# Antibody Fv variants against a bacterial single-strand binding protein

A lysine at the end of a short helix stands out among the glutamates of this site on a bacterial single-strand binding protein. The binder is an antibody Fv. Every structure here is predicted, and every statement about binding is inferred from those models, with nothing measured.

Target: MKQEMMNINANLVAEPIFSSFEKDGETVEVVNFALVKKYGKGKEYINCAAYGEKVETAKDFVKGDLIHIFGYFKEREKDGKTYKNFLVKSYNKIEKKENKEEE

Starting design: VH: QVQLVQSGAEVKKPGASVKVSCKASGYTFTFFPMHWVRQAPGQGLEWMGRILPGEGNTKYAPRLQDRVTMTRDTSTSTVYMELSSLRSEDTAVYYCARTGDFTIAYWGQGTTVTVSS VL: DVVMTQSPLSLPVTLGQPASISCKSSQSLPRKNGKIYFNWFQQRPGQSPRRLIYWASKRDSGVPDRFSGSGSGTDFTLKISRVEAEDVGVYYCMQNYTWHGTFGQGTRLEIK

The two are predicted to dock like this:
Amino acid sequence: MKQEMMNINANLVAEPIFSSFEKDGETVEVVNFALVKKYGKGKEYINCAAYGEKVETAKDFVKGDLIHIFGYFKEREKDGKTYKNFLVKSYNKIEKKENKEEE
Amino acid sequence: QVQLVQSGAEVKKPGASVKVSCKASGYTFTFFPMHWVRQAPGQGLEWMGRILPGEGNTKYAPRLQDRVTMTRDTSTSTVYMELSSLRSEDTAVYYCARTGDFTIAYWGQGTTVTVSS
Amino acid sequence: DVVMTQSPLSLPVTLGQPASISCKSSQSLPRKNGKIYFNWFQQRPGQSPRRLIYWASKRDSGVPDRFSGSGSGTDFTLKISRVEAEDVGVYYCMQNYTWHGTFGQGTRLEIK
Repeated sequence: MKQEMMNINANLVAEPIFSSFEKDGETVEVVNFALVKKYGKGKEYINCAAYGEKVETAKDFVKGDLIHIFGYFKEREKDGKTYKNFLVKSYNKIEKKENKEEE
Repeated sequence: QVQLVQSGAEVKKPGASVKVSCKASGYTFTFFPMHWVRQAPGQGLEWMGRILPGEGNTKYAPRLQDRVTMTRDTSTSTVYMELSSLRSEDTAVYYCARTGDFTIAYWGQGTTVTVSS
Repeated sequence: DVVMTQSPLSLPVTLGQPASISCKSSQSLPRKNGKIYFNWFQQRPGQSPRRLIYWASKRDSGVPDRFSGSGSGTDFTLKISRVEAEDVGVYYCMQNYTWHGTFGQGTRLEIK
């Protein structure tokens, strides 16, 4: 039952999607977003979810942004299929902020 | 029912600090950001910053970043805003405000802070 | 910073007549998901602000249907179809598209 916490840097595929749902009579806010990480000639897509107050962090994300995520993968099953989501514990946009000569 | 109850009025001298509290009830404290907004007499609303009560993460308005600190106590469901090195232009009503529907939605009653010599 | 510019700043209105308040942002506020992070607040004399409209056009709970919001891109409008005495106060637009929100200057609505 122990989750393996991971740190991943990857690029935002598209603008995050904000939604909410009801749990125990209370609204819970959610943001969903997909990241892409390149491996040589291949790509890996990571479907992320963040809940509650931490959705605020995704408000200024733009397609292509480099995002750091910290959290763990969780599998869920629906209609006989297995889906794998990254449950975000913390995350941030990685900004270019320094005076390096080349990119 | 969402309620935000703020601490009482303060009178301060220039150079002092003030710490305003905002006690939340009627919802799960750590689920929503809390914002602080102030209003000088006869003036409009100025956003000061916000805190994420669960993790304590903050963001502040650039004009105030060097003087403002926001904290919280999850055991009492209370956020705090502290403004240091007070000046006469800091005389204002200070509001806490919680989001709903991803925007500011619920406001406290306001706390008047008067800075005078 | 995103600048929010309201007009008019002062709006005297005869009871029962319509009122219209404009707000213009320095950048586009709609997001790809269709949400527009633009809001209207009402502040009656001596009271805290109250949210009227969020997502540019959605009335908050308990707000009379004589209030309506519209707009997209950078141009937004709050309309009151028939002004009542209780509508006296200052109206603020606000964006929270960016991580630090900004307010318009306010429009003072008065009964003449």

Numbering is sequential along each chain, not by an antibody scheme. Binder residues are labelled heavy or light, and all others belong to the target. At the start, the light chain meets that lysine, Lys59, along with Glu15. The heavy chain covers Glu53, Val55 and Glu56 on the helix and reaches the strands around Phe18 and Glu29. Each variant is compared with the baseline, the best design so far.

1. Heavy leucine 52 to tryptophan, light arginine 31 to histidine and light asparagine 96 to tyrosine give what is expected to be a much weaker binder. In the baseline, heavy Leu52 rests against Glu53 and Glu56, light Arg31 forms a salt bridge with Glu15, and the light Asn96 backbone hydrogen-bonds to Lys59. The variant cannot be placed reliably, perhaps because the larger rings crowd the helix.

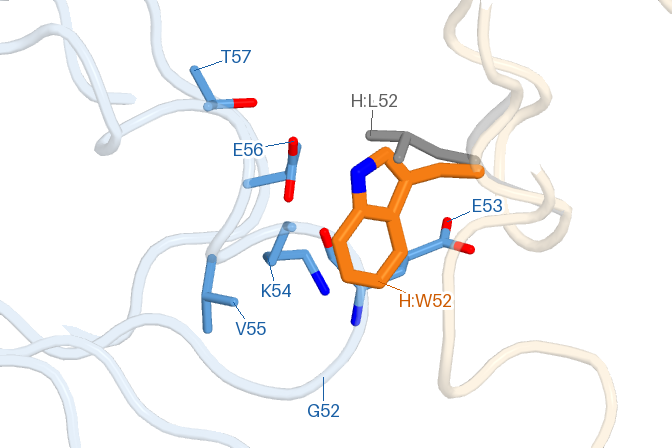
Heavy leucine 52 to tryptophan, laid onto the earlier pose beside target Gly52 to Thr57, with the old side chain gray, the new one orange and the target blue. Throughout, dashed lines are the polar contacts of just the one model drawn; only those that persist from model to model count as bonds in the text.

2. With heavy threonine 30 to tyrosine, heavy glycine 54 to arginine and light tyrosine 37 to methionine, predicted binding is about the same, and the baseline stays. Heavy Arg54 adds packing against Glu53, which heavy position 30 still only grazes. Light Met37 leaves Lys59, and light Arg31 loses its bonds to Glu15 and Lys59. Gains and losses may cancel.

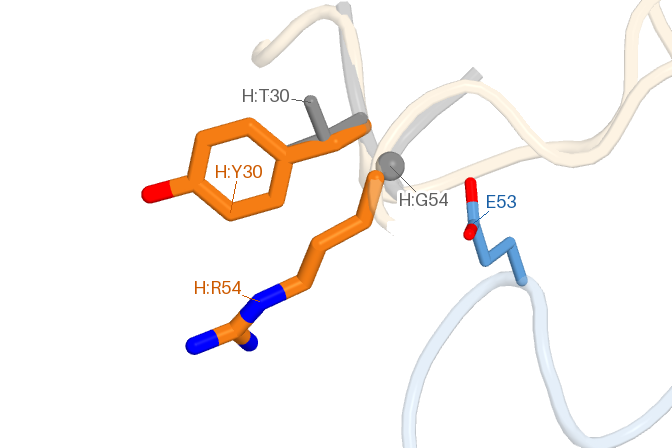
Heavy glycine 54 to arginine and threonine 30 to tyrosine, with target Glu53.

3. Heavy leucine 52 to histidine comes with light tyrosine 97 to lysine, and a much weaker binder is expected. No dependable pose emerges. Light Tyr97 only brushes Lys59, but a lysine there could repel it, while histidine may fit the helix less well than heavy Leu52.

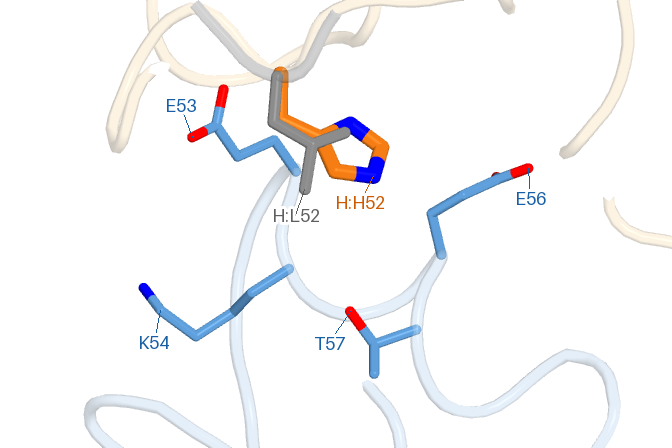
Heavy leucine 52 to histidine, laid onto the earlier pose near target Glu53 and Glu56.

4. Heavy glutamate 55 to tyrosine and light lysine 32 to asparagine leave expected binding essentially unchanged, and neither is kept. Heavy position 55 gives up its backbone hydrogen bond to Glu53 and only skims the target. Light position 32 trades its Glu15 contacts for a hydrogen bond to the Pro16 backbone.

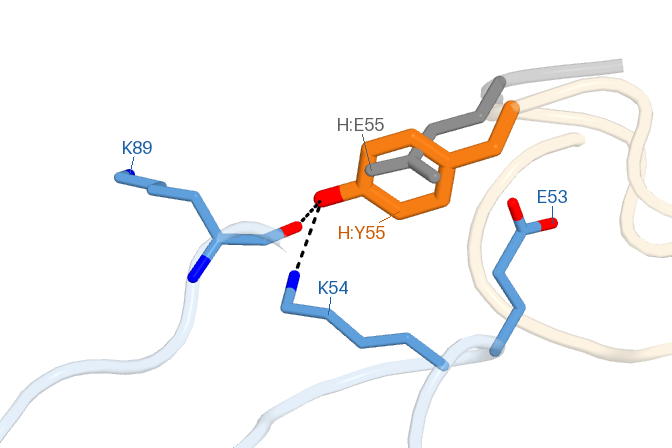
Heavy glutamate 55 to tyrosine, with target Glu53, Lys54 and Lys89.

5. The variant with heavy phenylalanine 31 to arginine, heavy phenylalanine 32 to aspartate and heavy arginine 50 to tyrosine is expected to be a far weaker binder. It has no reliable pose. The baseline rings cover Glu26, Val28 and Glu29, and heavy Arg50 lies against Glu56. Lost packing and a new acid near Glu29 are plausible costs.

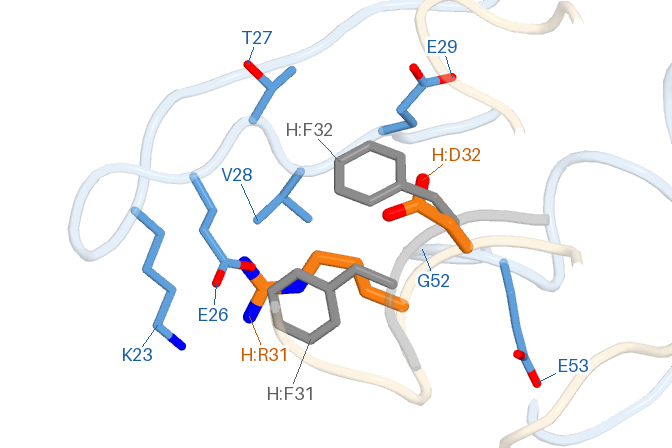
Heavy phenylalanine 31 to arginine and phenylalanine 32 to aspartate, near target Glu26, Val28 and Glu29.

6. Heavy threonine 30 to histidine, heavy glycine 54 to histidine and light tyrosine 97 to tryptophan make a much weaker predicted binder. In the baseline, the heavy Gly54 backbone bonds to Glu53, and the other two positions hardly reach the target. The new pose is too uncertain to explain the drop.

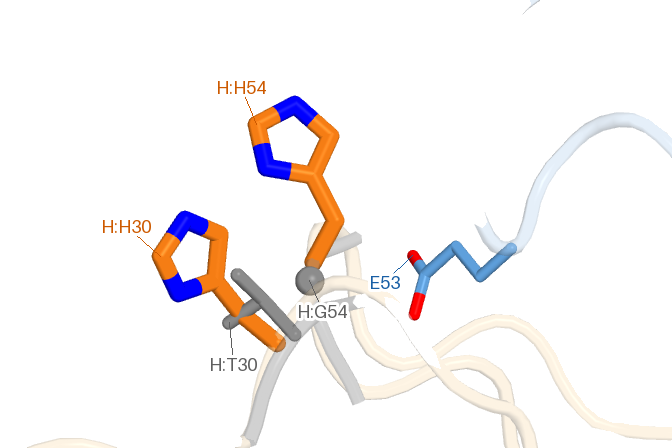
Heavy glycine 54 and threonine 30, each to histidine, laid onto the earlier pose beside target Glu53.

7. Light tyrosine 97 to phenylalanine, alone, is expected to give a stronger binder and becomes the baseline. Either ring only grazes Lys59. Elsewhere, light Arg31 loses its bonds to Glu15 and Lys59, and light Lys32 its backbone bond to Glu15. The contacts do not explain why removing the hydroxyl helps.

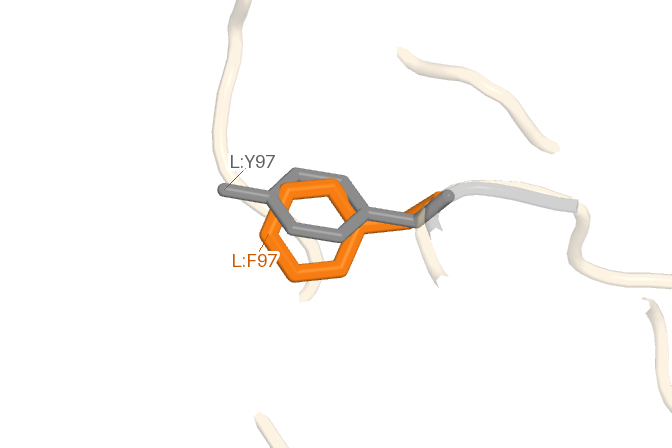
Light tyrosine 97 to phenylalanine, with no target residue close enough to draw.

8. Pairing heavy phenylalanine 32 to histidine with light asparagine 33 to isoleucine yields a weaker predicted binder. Heavy His32 no longer lies against Glu29. Light Ile33 still meets Ile17 but cannot make the asparagine's hydrogen bond to the Phe18 backbone. Either loss could outweigh the packing that light Tyr37 gains on Lys59.

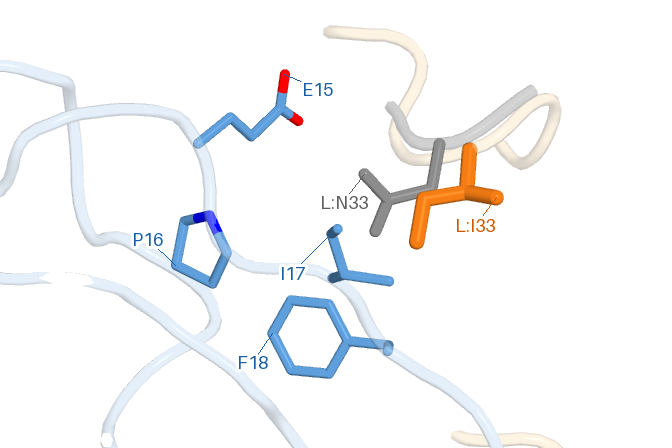
Light asparagine 33 to isoleucine, with target Glu15 to Phe18.

9. After heavy lysine 59 to valine, heavy aspartate 101 to phenylalanine and light lysine 35 to serine, the Fv is expected to be a much weaker binder. Heavy Phe101 gains a backbone bond to Glu29, but neighbouring heavy Phe102 slips off Ser19, and heavy Val59 loses a faint contact with Asp60. Light position 35 stays clear of the target. Removing two lysines may reduce attraction to this acidic surface.

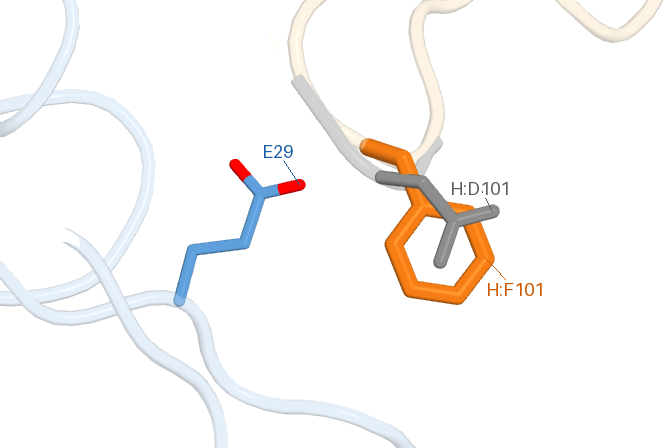
Heavy aspartate 101 to phenylalanine, with target Glu29.

10. Heavy threonine 28 to asparagine and heavy phenylalanine 32 to serine are expected to make a weaker binder. Heavy Asn28 keeps the backbone bond to Glu26 but loses the side-chain one. Heavy Ser32 seems too small to cover Glu29, and a new backbone bond there from heavy Phe102 apparently does not compensate.

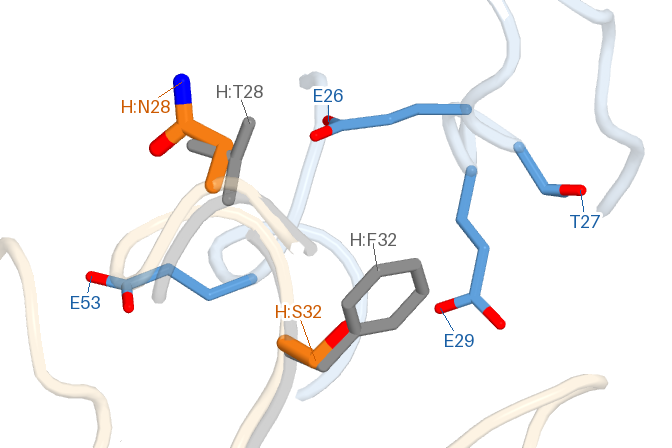
Heavy phenylalanine 32 to serine and threonine 28 to asparagine, near target Glu26, Glu29 and Glu53.

11. For heavy threonine 28 to aspartate with light phenylalanine 97 to isoleucine, the prediction is a far weaker binder. The complex has no trustworthy pose. Aspartate replaces a hydrogen-bond partner of Glu26 with a like charge, which may repel it. The light-chain ring could also matter, despite its marginal contact with Lys59.

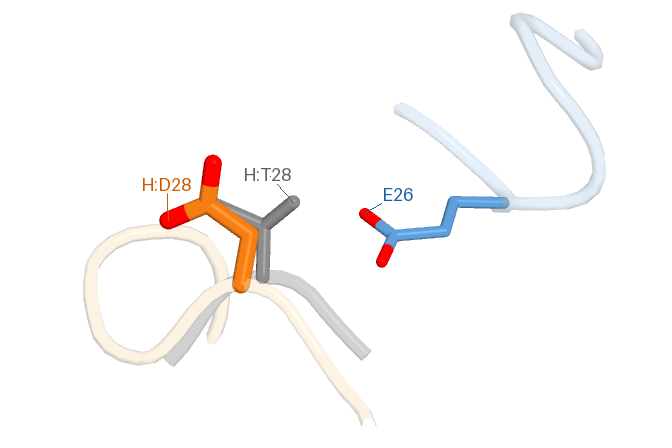
Heavy threonine 28 to aspartate, with target Glu26.

12. Heavy phenylalanine 102 to tyrosine is expected, by itself, to produce a much weaker binder. The baseline ring nestles among Phe18, Ser19, Glu29 and Val55, whereas the variant cannot be positioned with confidence. This pocket probably lacks room or a bonding partner for the added hydroxyl.

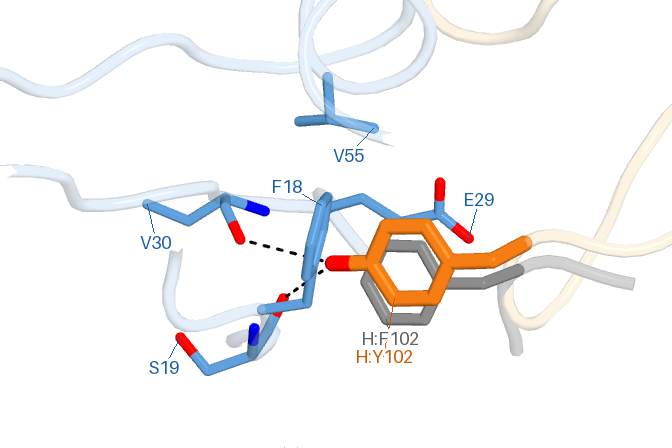
Heavy phenylalanine 102 to tyrosine, among target Phe18, Ser19, Glu29, Val30 and Val55.

13. Light lysine 32 to asparagine and light lysine 35 to leucine leave predicted binding level, so the baseline holds. Light position 32 swaps a bond to the Lys59 backbone for packing against Phe18, and light position 35 still has no steady contact. Lys59 loses a backbone partner in light Asn96 and gains one in heavy Phe102, apparently an even exchange.

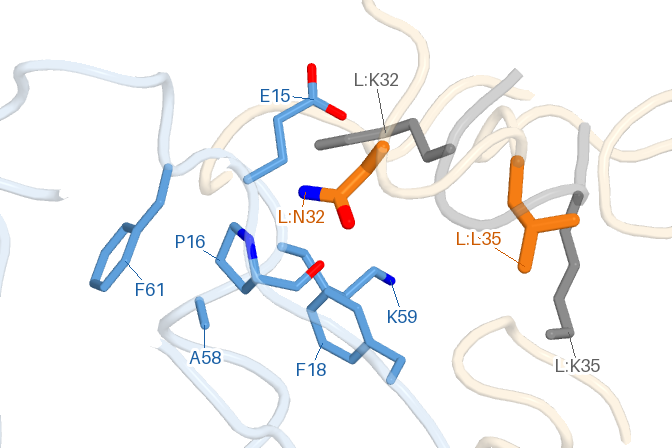
Light lysine 32 to asparagine and lysine 35 to leucine, near target Glu15, Phe18 and Lys59.

14. With light tyrosine 37 to phenylalanine and light asparagine 96 to aspartate, a stronger binder is expected, and both edits carry forward. Light Phe37 presses against Phe18 and Lys59, where the tyrosine only brushes Phe18. Light Asp96 keeps the backbone bond to Lys59 and adds a salt bridge, which may outweigh its closeness to Glu56. Heavy Glu55 also gains a salt bridge with Lys54.

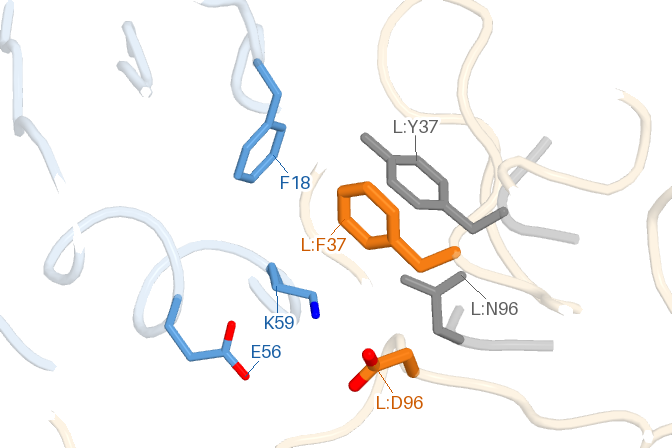
Light asparagine 96 to aspartate and tyrosine 37 to phenylalanine, with target Phe18, Glu56 and Lys59.

15. Light asparagine 33 to phenylalanine plus light aspartate 96 to leucine gives a much weaker predicted binder. Light Phe33 leaves Ile17 and spreads over Glu15, Pro16, Phe18 and Lys59, while light Leu96 forfeits the salt bridge. Heavy Arg50 comes off Glu56, and heavy Phe102 loses packing on Ser19 and Glu29, suggesting a disturbance across the interface.

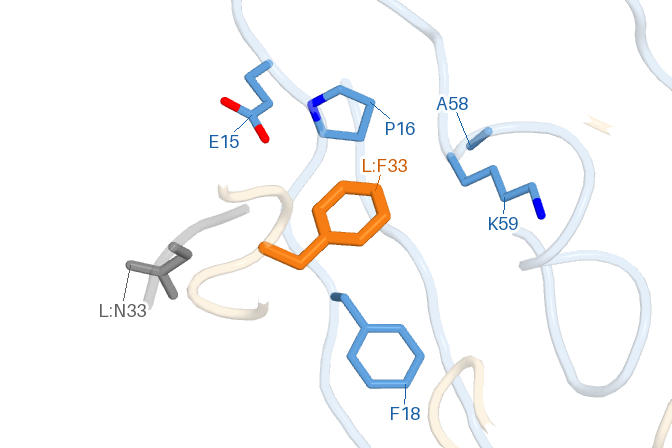
Light asparagine 33 to phenylalanine near target Glu15, Phe18 and Lys59, with the old binder laid onto the new pose.

16. The variant with light lysine 32 to proline, light phenylalanine 97 to serine and light tryptophan 99 to proline is expected to be a stronger binder and becomes the baseline. Light Pro32 keeps Phe18 but releases Glu15 and Phe61. Light Ser97 keeps Lys59 but releases Asp60, which light position 99 still skims. Light Asn33 regains its bond to the Phe18 backbone. The prolines may steady their loops, though no edit is isolated.

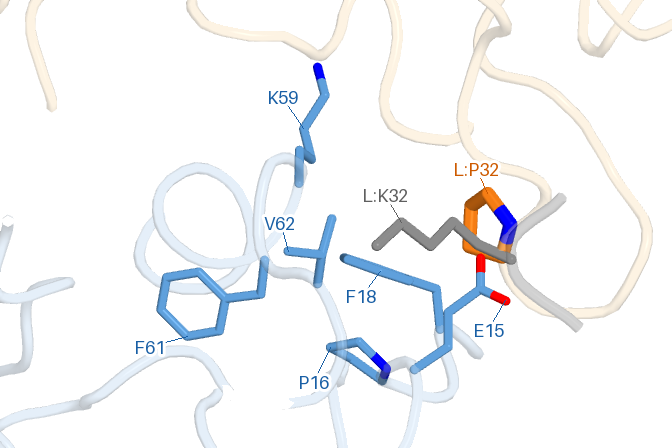
Light lysine 32 to proline, near target Glu15, Phe18, Lys59 and Phe61.

17. Heavy aspartate 101 to serine and light proline 32 to lysine are expected to give a weaker binder. Heavy position 101 retains its backbone bond to Glu29, and light Lys32 keeps Phe18 while adding a bond to the Lys59 backbone. These contacts do not account for the decline, though greater loop flexibility might.

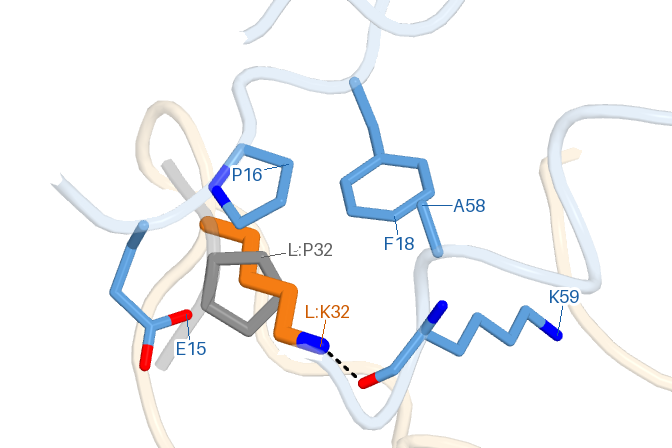
Light proline 32 to lysine, near target Glu15, Phe18 and Lys59.

The best design is variant 16, which has a confidently modelled interface and is expected to be a much stronger binder than the start. It differs only in the light chain, carrying Pro32, Phe37, Asp96, Ser97 and Pro99.

Final design: VH: QVQLVQSGAEVKKPGASVKVSCKASGYTFTFFPMHWVRQAPGQGLEWMGRILPGEGNTKYAPRLQDRVTMTRDTSTSTVYMELSSLRSEDTAVYYCARTGDFTIAYWGQGTTVTVSS VL: DVVMTQSPLSLPVTLGQPASISCKSSQSLPRPNGKIFFNWFQQRPGQSPRRLIYWASKRDSGVPDRFSGSGSGTDFTLKISRVEAEDVGVYYCMQDSTPHGTFGQGTRLEIK

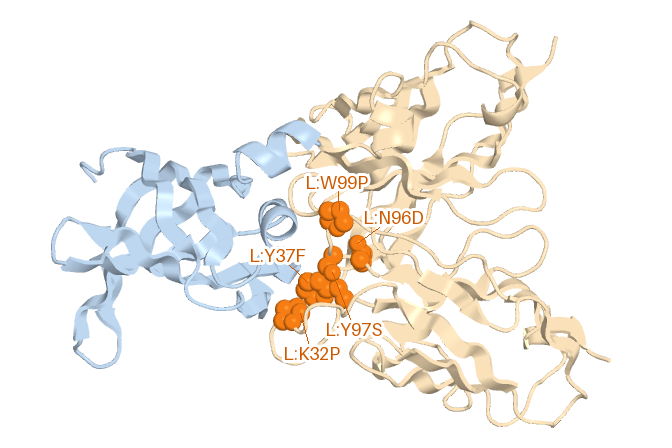
The final complex, with the target pale blue, the binder pale orange and side chains that differ from the start as orange spheres.

For this target, the predictions favor phenylalanine at heavy 102, seated between Phe18, Ser19, Glu29 and Val55, where even tyrosine is very costly. They also favor keeping heavy Phe31 and Phe32 along the strand, heavy Thr28 bonded to Glu26, and heavy Leu52 against the helix, although those positions change only in combination with others.

Around Lys59, they favor an acid at light 96 together with a nonpolar ring at light 37. Beside Phe18, light Pro32 and a hydrogen-bonding light Asn33 suit the site. At light 97, phenylalanine outperforms tyrosine, but a ring is not required.

The changes to avoid, judging from combined edits, are an acid facing Glu26 at heavy 28, polar replacements for heavy Phe32, rings at heavy 52, and hydrophobic residues at light 33 or 96. Added contacts alone do not imply stronger predicted binding, especially when heavy Phe102 loses part of its seat.